Designing a nanobody against ribosomal protein uL11

A glutamate on one helix of the target, large ribosomal subunit protein uL11, is the landmark of this site. The starting nanobody meets it with a salt bridge, hydrogen bonds and a leucine laid against its side chain. From there the site runs across a patch of aliphatic residues to a more polar stretch of loop and strand.

Target sequence: MAKKVDKVVKLQIPAGKANPAPPVGPALGQAGVNIMGFCKEFNARTQDQAGLIIPVEISVYEDRSFTFITKTPPAPVLLKKAAGIEKGSGEPNKTKVATVTKDQVREIANSKMQDLNAADEEAAMRIIEGTARSMGIVVE

Starting nanobody: QLQLVESGGGLVQAGGSMRLSCAASGTISSAQMGWHRQAPGKQRELVAKIWLGQTDYDDSVKGRFTISRDNTKNTVYLQMNSLKVEDTAVYYCAATYLSRNRETYWGQGTQVTVSS

This is the structural model for those sequences.
Amino acid sequence: MAKKVDKVVKLQIPAGKANPAPPVGPALGQAGVNIMGFCKEFNARTQDQAGLIIPVEISVYEDRSFTFITKTPPAPVLLKKAAGIEKGSGEPNKTKVATVTKDQVREIANSKMQDLNAADEEAAMRIIEGTARSMGIVVE
Amino acid sequence: QLQLVESGGGLVQAGGSMRLSCAASGTISSAQMGWHRQAPGKQRELVAKIWLGQTDYDDSVKGRFTISRDNTKNTVYLQMNSLKVEDTAVYYCAATYLSRNRETYWGQGTQVTVSS
């Protein structure tokens, strides 16, 4: 039957790279959760998205068992992925502008539809385009 | 509920080419699409994936295989060139939706056999 949630732990973890080190170990250890059990399951679910930071919500139950959900990465992260850019320490882009297509914006908008509370695809696309603009990414 | 149906497999001579298709029963525009393969006695392995217009390939197929998608037809393709006997496997189409629990849907697979 449904167990009572004792605590919700929210973390952002690199895909495929959860391990007992901070911040994962201390956060889950205080909740009494099997830290290695979580890391193995998270890594198995996210291993195909290496290079992304995955928001996760971990529900800890009274019996110290857990479940978790992963969320779609933030729109800026998805836009950088779509544009094919990776940030390094020396990447001022004063004269060159990263670009994405309308089709890529549509894919991002559809993947984030639940998180955006948008009424439809066009509204979701407008939100994503606004984020791209604020980042200096041109939508073609 | 989403159904994926692979087609295009069969027998081909080494050095030949083949294109696989995967038709989806619903919208795939928000999904990461991929092709996996499983040779007899081996574990299923990722061959290629496409997400947000970006592609990734297993090292064993780079330069020979190309994944592409047509979201208006809800179809994903795998173009396989310069086929080797080692490419013999059942090929599976996969759709992964980046929802709360990362739902992944699989096709039933299509056999690809490369003869020498």

Nothing here is measured: every structure and every effect on binding is a computed prediction. Residues are numbered sequentially along each chain, not by an antibody scheme. All edits are to the binder, and each design is built on and compared with the incumbent, the best design so far.

1. Leu52→Gln changes a CDR2 residue that nestles among the target's Leu78, Lys81, Ala82, Glu107 and Ile108, while its backbone hydrogen-bonds to Gln104 and Glu107. Where this edit is made, predicted affinity falls sharply. The model cannot place the new binder with confidence. A likely reason is that a polar amide is a poor substitute for a branched hydrocarbon in this largely greasy spot.

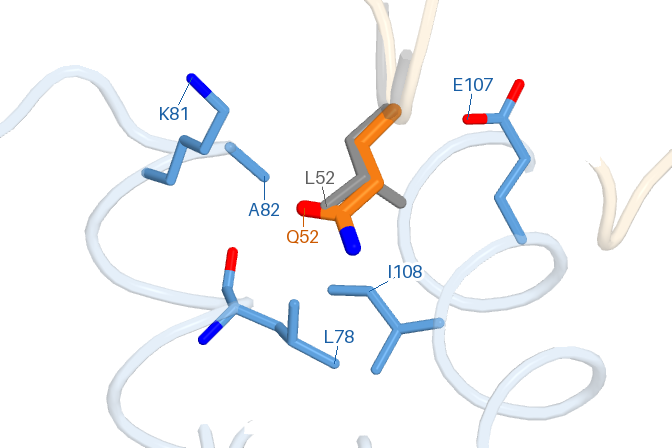
Leu52→Gln, with the old side chain in gray, the new one in orange, and target Leu78, Lys81, Ala82, Glu107 and Ile108 in blue. In every panel, a dashed line is a polar contact in that particular model; only those that persist from model to model count as bonds in the text.

2. Trp51→Glu replaces the CDR2 ring that lies against the target's own Leu52, along with its Leu78 and Lys81. Engineered into the incumbent, the edit loosens predicted binding. No dependable pose emerges. Glutamate could in principle pair with the lysine, but it probably cannot replace an indole's broad cover over the leucines.

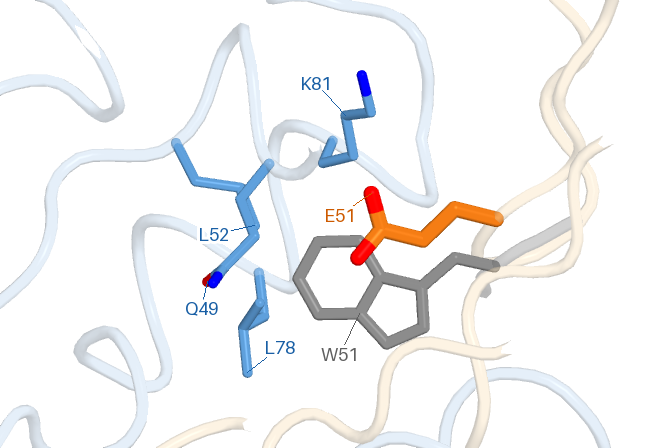
Trp51→Glu beside target Gln49, Leu52, Leu78 and Lys81.

3. Arg100→Phe alters a CDR3 residue that rests on target Ile69 and shares a backbone-to-backbone hydrogen bond with Thr70. According to the structural model, binding is about the same, and the edit is not kept. The phenylalanine leans on target Gln114 instead, so the new contact may roughly offset the old ones.

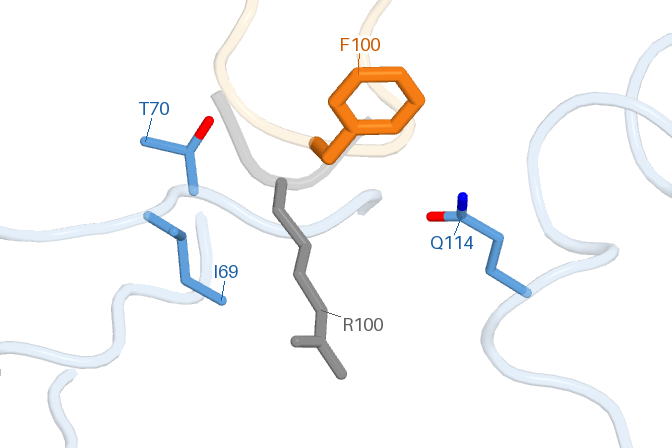
Arg100→Phe with target Ile69, Thr70 and Gln114.

4. Leu52→Tyr puts an aromatic ring where the binder's leucine meets target Leu78, Ala82, Ile108 and their neighbours. Swapped into the incumbent, it severely impairs modelled binding. The binder's placement becomes uncertain. Since glutamine also fares badly, the position seems to need leucine's compact shape as well as its nonpolar character.

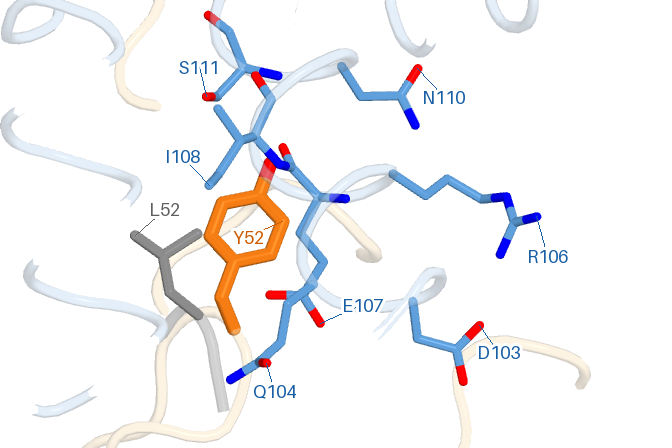
Leu52→Tyr laid onto the incumbent's pose, near target Gln104, Glu107 and Ile108.

5. Gln32→His and Gly53→Tyr come together. In CDR1, Gln32 hydrogen-bonds to target Asp48; in CDR2, Gly53 only grazes target Gln104 and Glu107. The predicted hold on the target is much looser. There is no trustworthy pose to inspect, and neither edit can be blamed alone: a lost hydrogen bond and crowding by the tyrosine are both plausible.

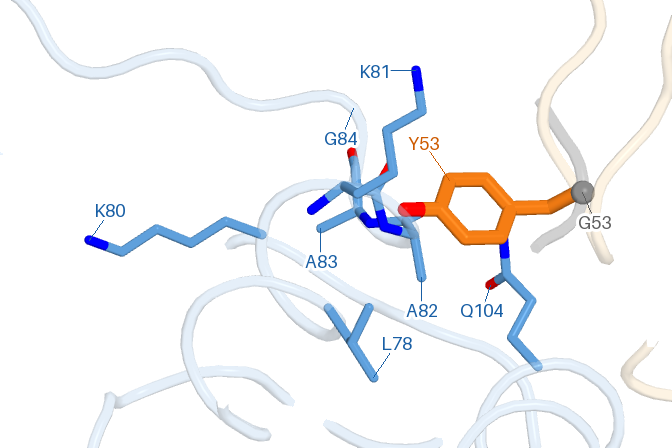
Gly53→Tyr laid onto the incumbent's pose, near target Lys81, Ala82, Gly84 and Gln104.

6. Gln54→His changes a CDR2 side chain that lies along target Lys81 and hydrogen-bonds to the backbone of Ala82. With this edit, computed affinity drops. The complex is too uncertain to read new contacts from, though a stiffer imidazole may be unable to reach the backbone as the flexible amide does.

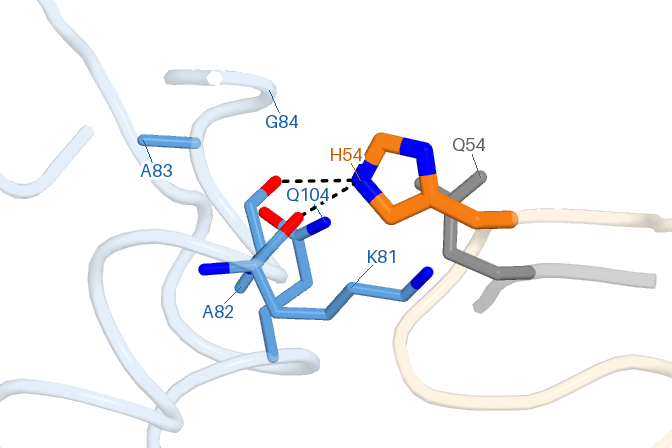
Gln54→His beside target Lys81, Ala82, Ala83 and Gly84.

7. Ser30→Gln lengthens a CDR1 residue that sits against target Asn110 and Ser111. Built into the incumbent, the edit roughly preserves predicted binding. Glutamine touches the same residues, which suggests that a longer neutral side chain fits but adds little. The starting design remains the incumbent.

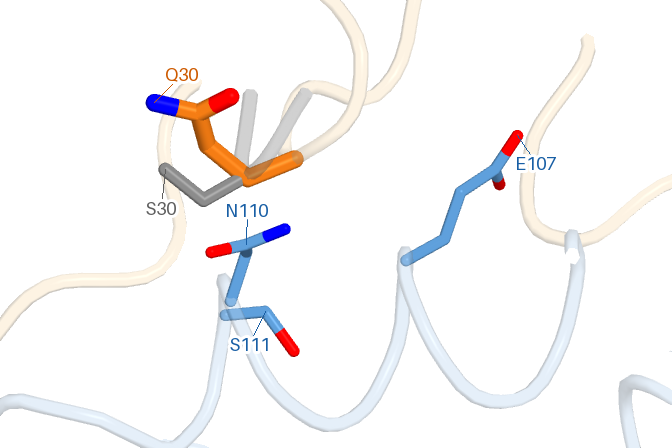
Ser30→Gln with target Glu107, Asn110 and Ser111.

8. Asp56→Tyr and Arg102→His are made together. Asp56, in CDR2, has no consistent target contact, while Arg102, in CDR3, forms a salt bridge with target Asp48 and hydrogen-bonds to Gln49 and the backbone of Arg45. According to the model, the pair increases binding, and both edits are carried forward.

Tyr56 likewise finds no steady partner, and His102 settles against target Arg45 and Gln49. New hydrogen bonds join binder Gln32 to target Gln49, the backbone of binder Ser99 to target Thr72, and binder Asn101 to target Arg45. The compact ring may let CDR3 seat better, but the two edits' contributions cannot be separated.

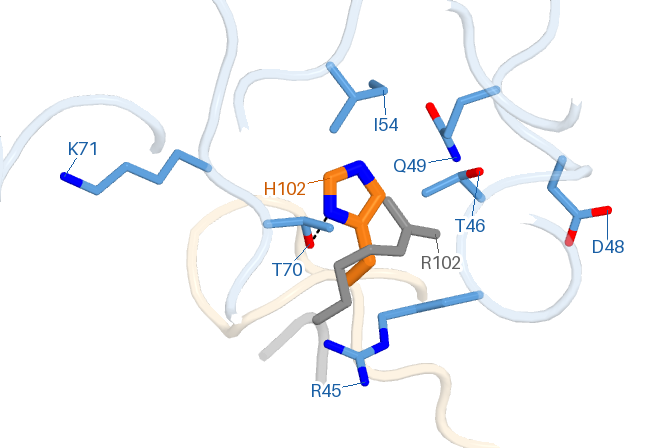
Arg102→His among target Arg45, Asp48, Gln49, Ile54 and Thr70.

9. Gly53→Leu adds a side chain where CDR2 just brushes target Gln104 and Glu107. Introduced into the incumbent, it greatly impairs predicted binding. The model settles on no reliable arrangement. Glycine's faint contacts do not explain so large a loss; perhaps space is tight, or the loop needs backbone angles that glycine adopts most easily.

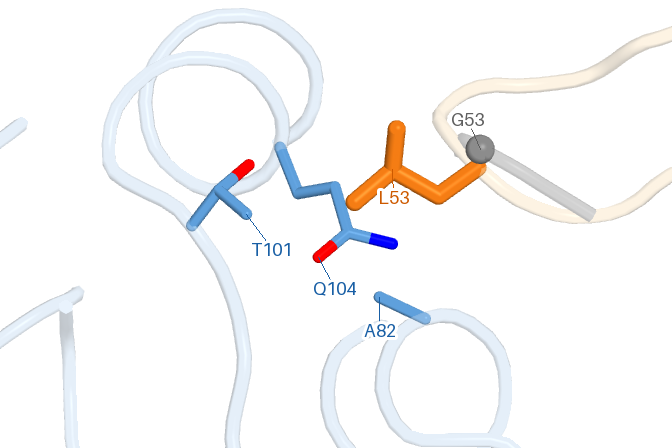
Gly53→Leu laid onto the incumbent's pose, near target Ala82, Thr101 and Gln104.

10. Ser99→Asn changes a CDR3 residue whose backbone hydrogen-bonds to target Thr72. The modelled hold on the target is tighter, and this design becomes the incumbent. Asparagine keeps that bond and also reaches target Ser111, resting against it and hydrogen-bonding to its backbone. Bridging two parts of the site apparently outweighs the loss of a hydrogen bond between binder Ser29 and target Asn110.

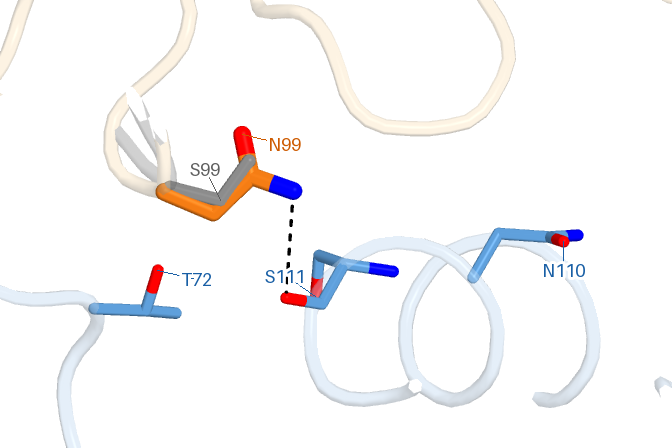
Ser99→Asn with target Thr72, Asn110 and Ser111.

11. Gly53→Arg places a long, positive side chain at the glycine that skims target Gln104 and Glu107. Where this edit is made, expected affinity plunges. No credible pose is found. Any attraction to the nearby glutamate seems unable to make up for the added bulk or the lost backbone freedom.

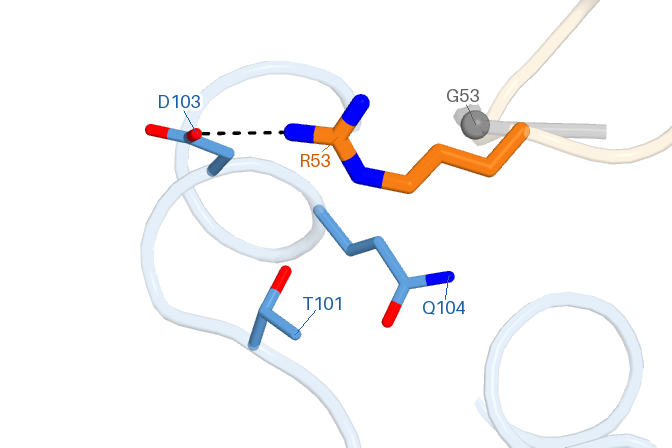
Gly53→Arg beside target Thr101, Asp103 and Gln104.

12. Gly53→His tries a polar ring at the same lightly contacting CDR2 position. Engineered into the incumbent, it loosens computed binding drastically. The pose is again unresolved. Aliphatic, charged and aromatic replacements all behave alike, which points to size or loop geometry more than to any one chemistry.

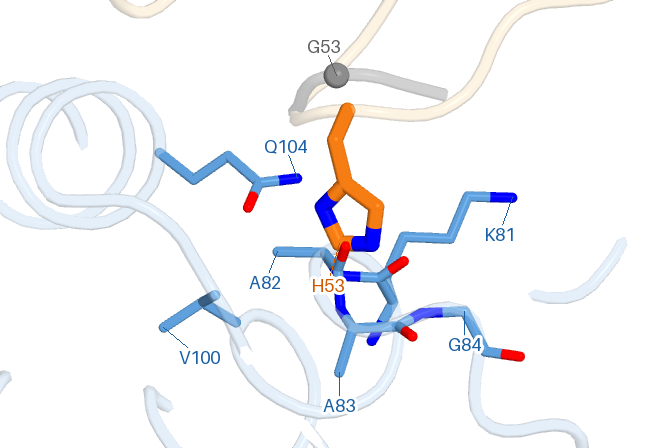
Gly53→His laid onto the incumbent's pose, near target Ala82, Gly84, Val100 and Gln104.

13. Leu52→Gln returns, now on an incumbent carrying Tyr56, Asn99 and His102, with the leucine still tucked among target Leu78, Ala82 and Ile108. According to the model, binding decreases steeply. As before, the binder has no well-defined position, so the gains made elsewhere do not appear to relieve its dependence on this nonpolar contact.

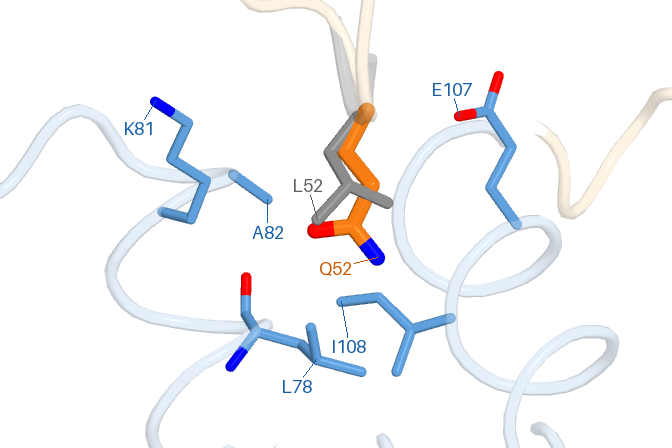
Leu52→Gln laid onto the incumbent's pose, among target Leu78, Lys81, Ala82, Glu107 and Ile108.

14. Gln32→Asn shortens the CDR1 amide that now hydrogen-bonds to target Gln49. Swapped into the incumbent, it weakens predicted binding. Asparagine keeps that bond, binder Ser29 regains its bond to target Asn110, and binder Lys49 trades a hydrogen bond to the backbone of target Asp48 for a salt bridge and packing with that residue. These contacts do not explain the loss.

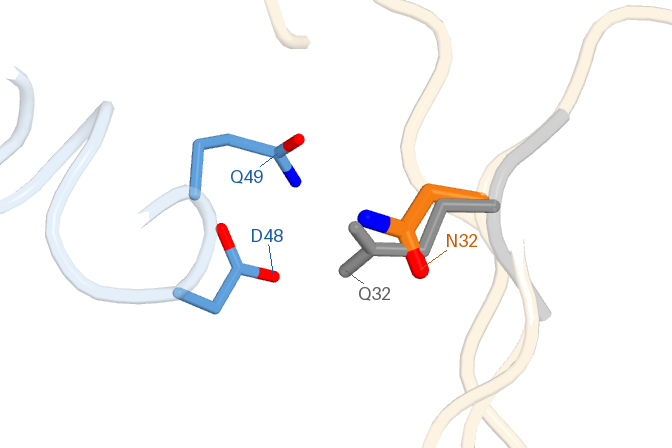
Gln32→Asn with target Asp48 and Gln49.

15. Asn101→Phe replaces a CDR3 residue that lies on target Ile69 and hydrogen-bonds to Arg45 and to both the side chain and backbone of Thr70. The computed hold on the target is looser. Phenylalanine makes only glancing contact with Arg45 and Ile69, and the loop's other contacts reshuffle, with binder His102 losing its bond to target Thr70. The amide probably anchors a polar network that a hydrocarbon ring cannot join.

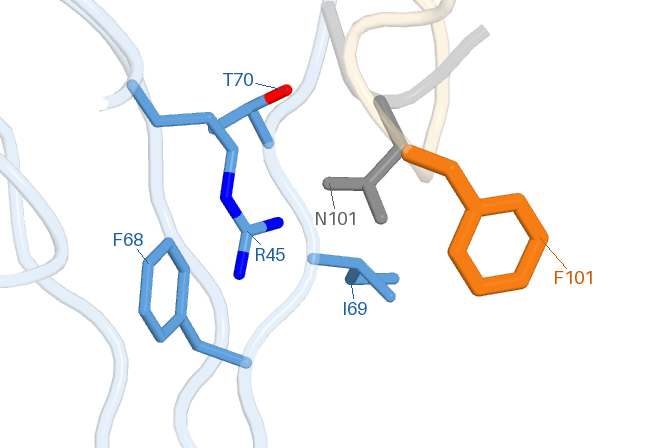
Asn101→Phe beside target Arg45, Phe68, Ile69 and Thr70.

16. His102→Tyr enlarges the CDR3 ring that by now touches target Arg45, Gln49, Ile54 and Thr70, hydrogen-bonding to the last. With this edit, predicted affinity climbs, and the design takes over as incumbent. Tyrosine keeps those packing partners and extends to target Lys71, bonding to its backbone in place of Thr70. The backbone of binder Leu98 also gains a bond to target Thr72. The longer ring likely fills the space better while delivering its hydroxyl to a new partner.

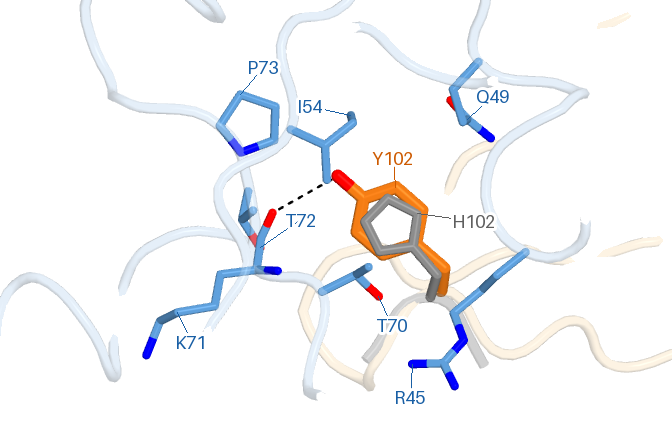
His102→Tyr among target Arg45, Gln49, Ile54, Thr70 and Lys71.

17. Tyr102→Arg restores the starting residue where the ring spans target Arg45, Gln49, Ile54, Thr70 and Lys71. Built into the incumbent, it greatly loosens modelled binding. Arginine recovers its salt bridge to target Asp48 and its bond to the Arg45 backbone, but the ring's packing disappears. Binder Leu98 also loses its bond to target Thr72, and binder Asn99 its packing against target Ser111. A well-seated ring seems worth more here than a charge pair.

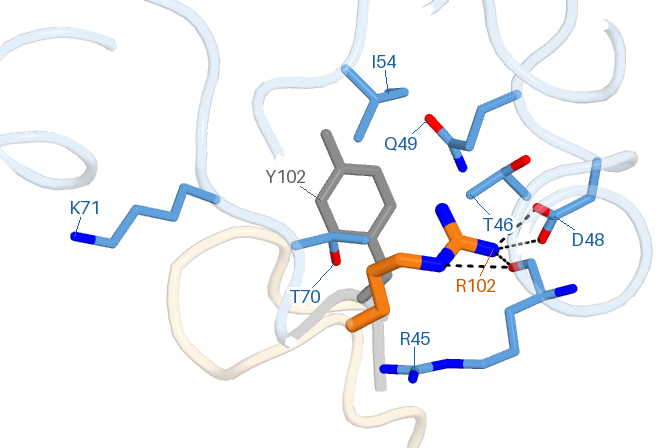
Tyr102→Arg among target Arg45, Asp48, Gln49, Thr70 and Lys71.

18. Ser30→Arg brings a large, charged side chain to the CDR1 contact with target Asn110 and Ser111. According to the model, binding decreases markedly. Arginine touches only Asn110, and CDR3 suffers too: binder Leu98 loses its bond to target Thr72, while binder Asn99 and Tyr102 no longer pack against target Ser111 and Lys71, respectively. Since glutamine is tolerated in an earlier background, arginine's charge or extra length may be shifting the binder.

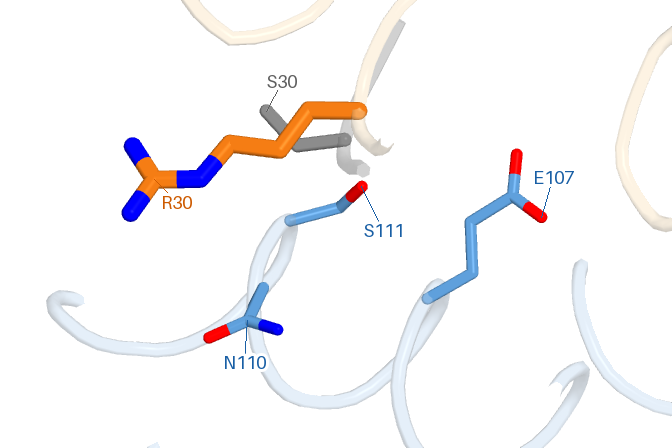
Ser30→Arg with target Glu107, Asn110 and Ser111.

The best design overall is design 16, which carries Asp56→Tyr, Ser99→Asn and Arg102→Tyr, the last by way of histidine. It is predicted to bind far better than the start, and its interface is modelled with confidence.

Final nanobody: QLQLVESGGGLVQAGGSMRLSCAASGTISSAQMGWHRQAPGKQRELVAKIWLGQTYYDDSVKGRFTISRDNTKNTVYLQMNSLKVEDTAVYYCAATYLNRNYETYWGQGTQVTVSS

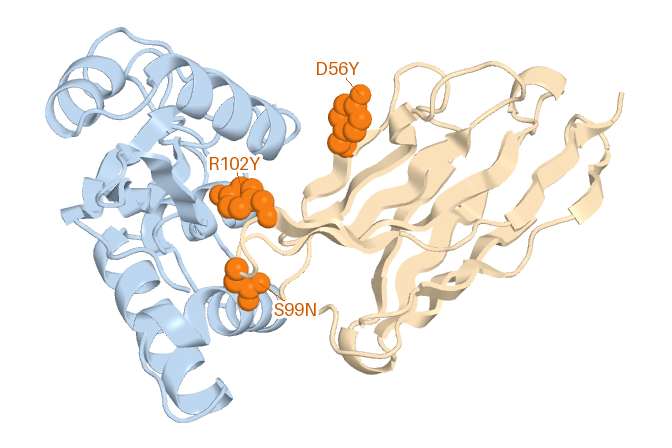
The whole final complex, with the target in pale blue, the binder in pale orange and the side chains that differ from the start as orange spheres.

Against this target, the predictions favor a nonpolar CDR2 anchor: binder Trp51 and Leu52 on the patch around target Leu78, followed by glycine at 53 and a glutamine at 54 that reaches the backbone of target Ala82. The binder's framework residues Arg69 and Asn71 engage the landmark Glu107, although no edit tests them.

In CDR3, they favor asparagine at 99 to link target Thr72 and Ser111, asparagine at 101 to bond with target Arg45 and Thr70, and tyrosine at 102 to combine broad packing with a bond to the backbone of target Lys71. In CDR1, they favor a neutral polar residue at 30 and glutamine over asparagine at 32. Binder position 100 accepts arginine or phenylalanine, and Tyr56 has no demonstrated role of its own.

The edits to avoid, on these predictions, are an acid at binder position 51, a polar or bulky replacement at 52, a sizeable side chain at 53, histidine at 54, phenylalanine at 101, and arginine at 30 or 102, even where it offers a salt bridge.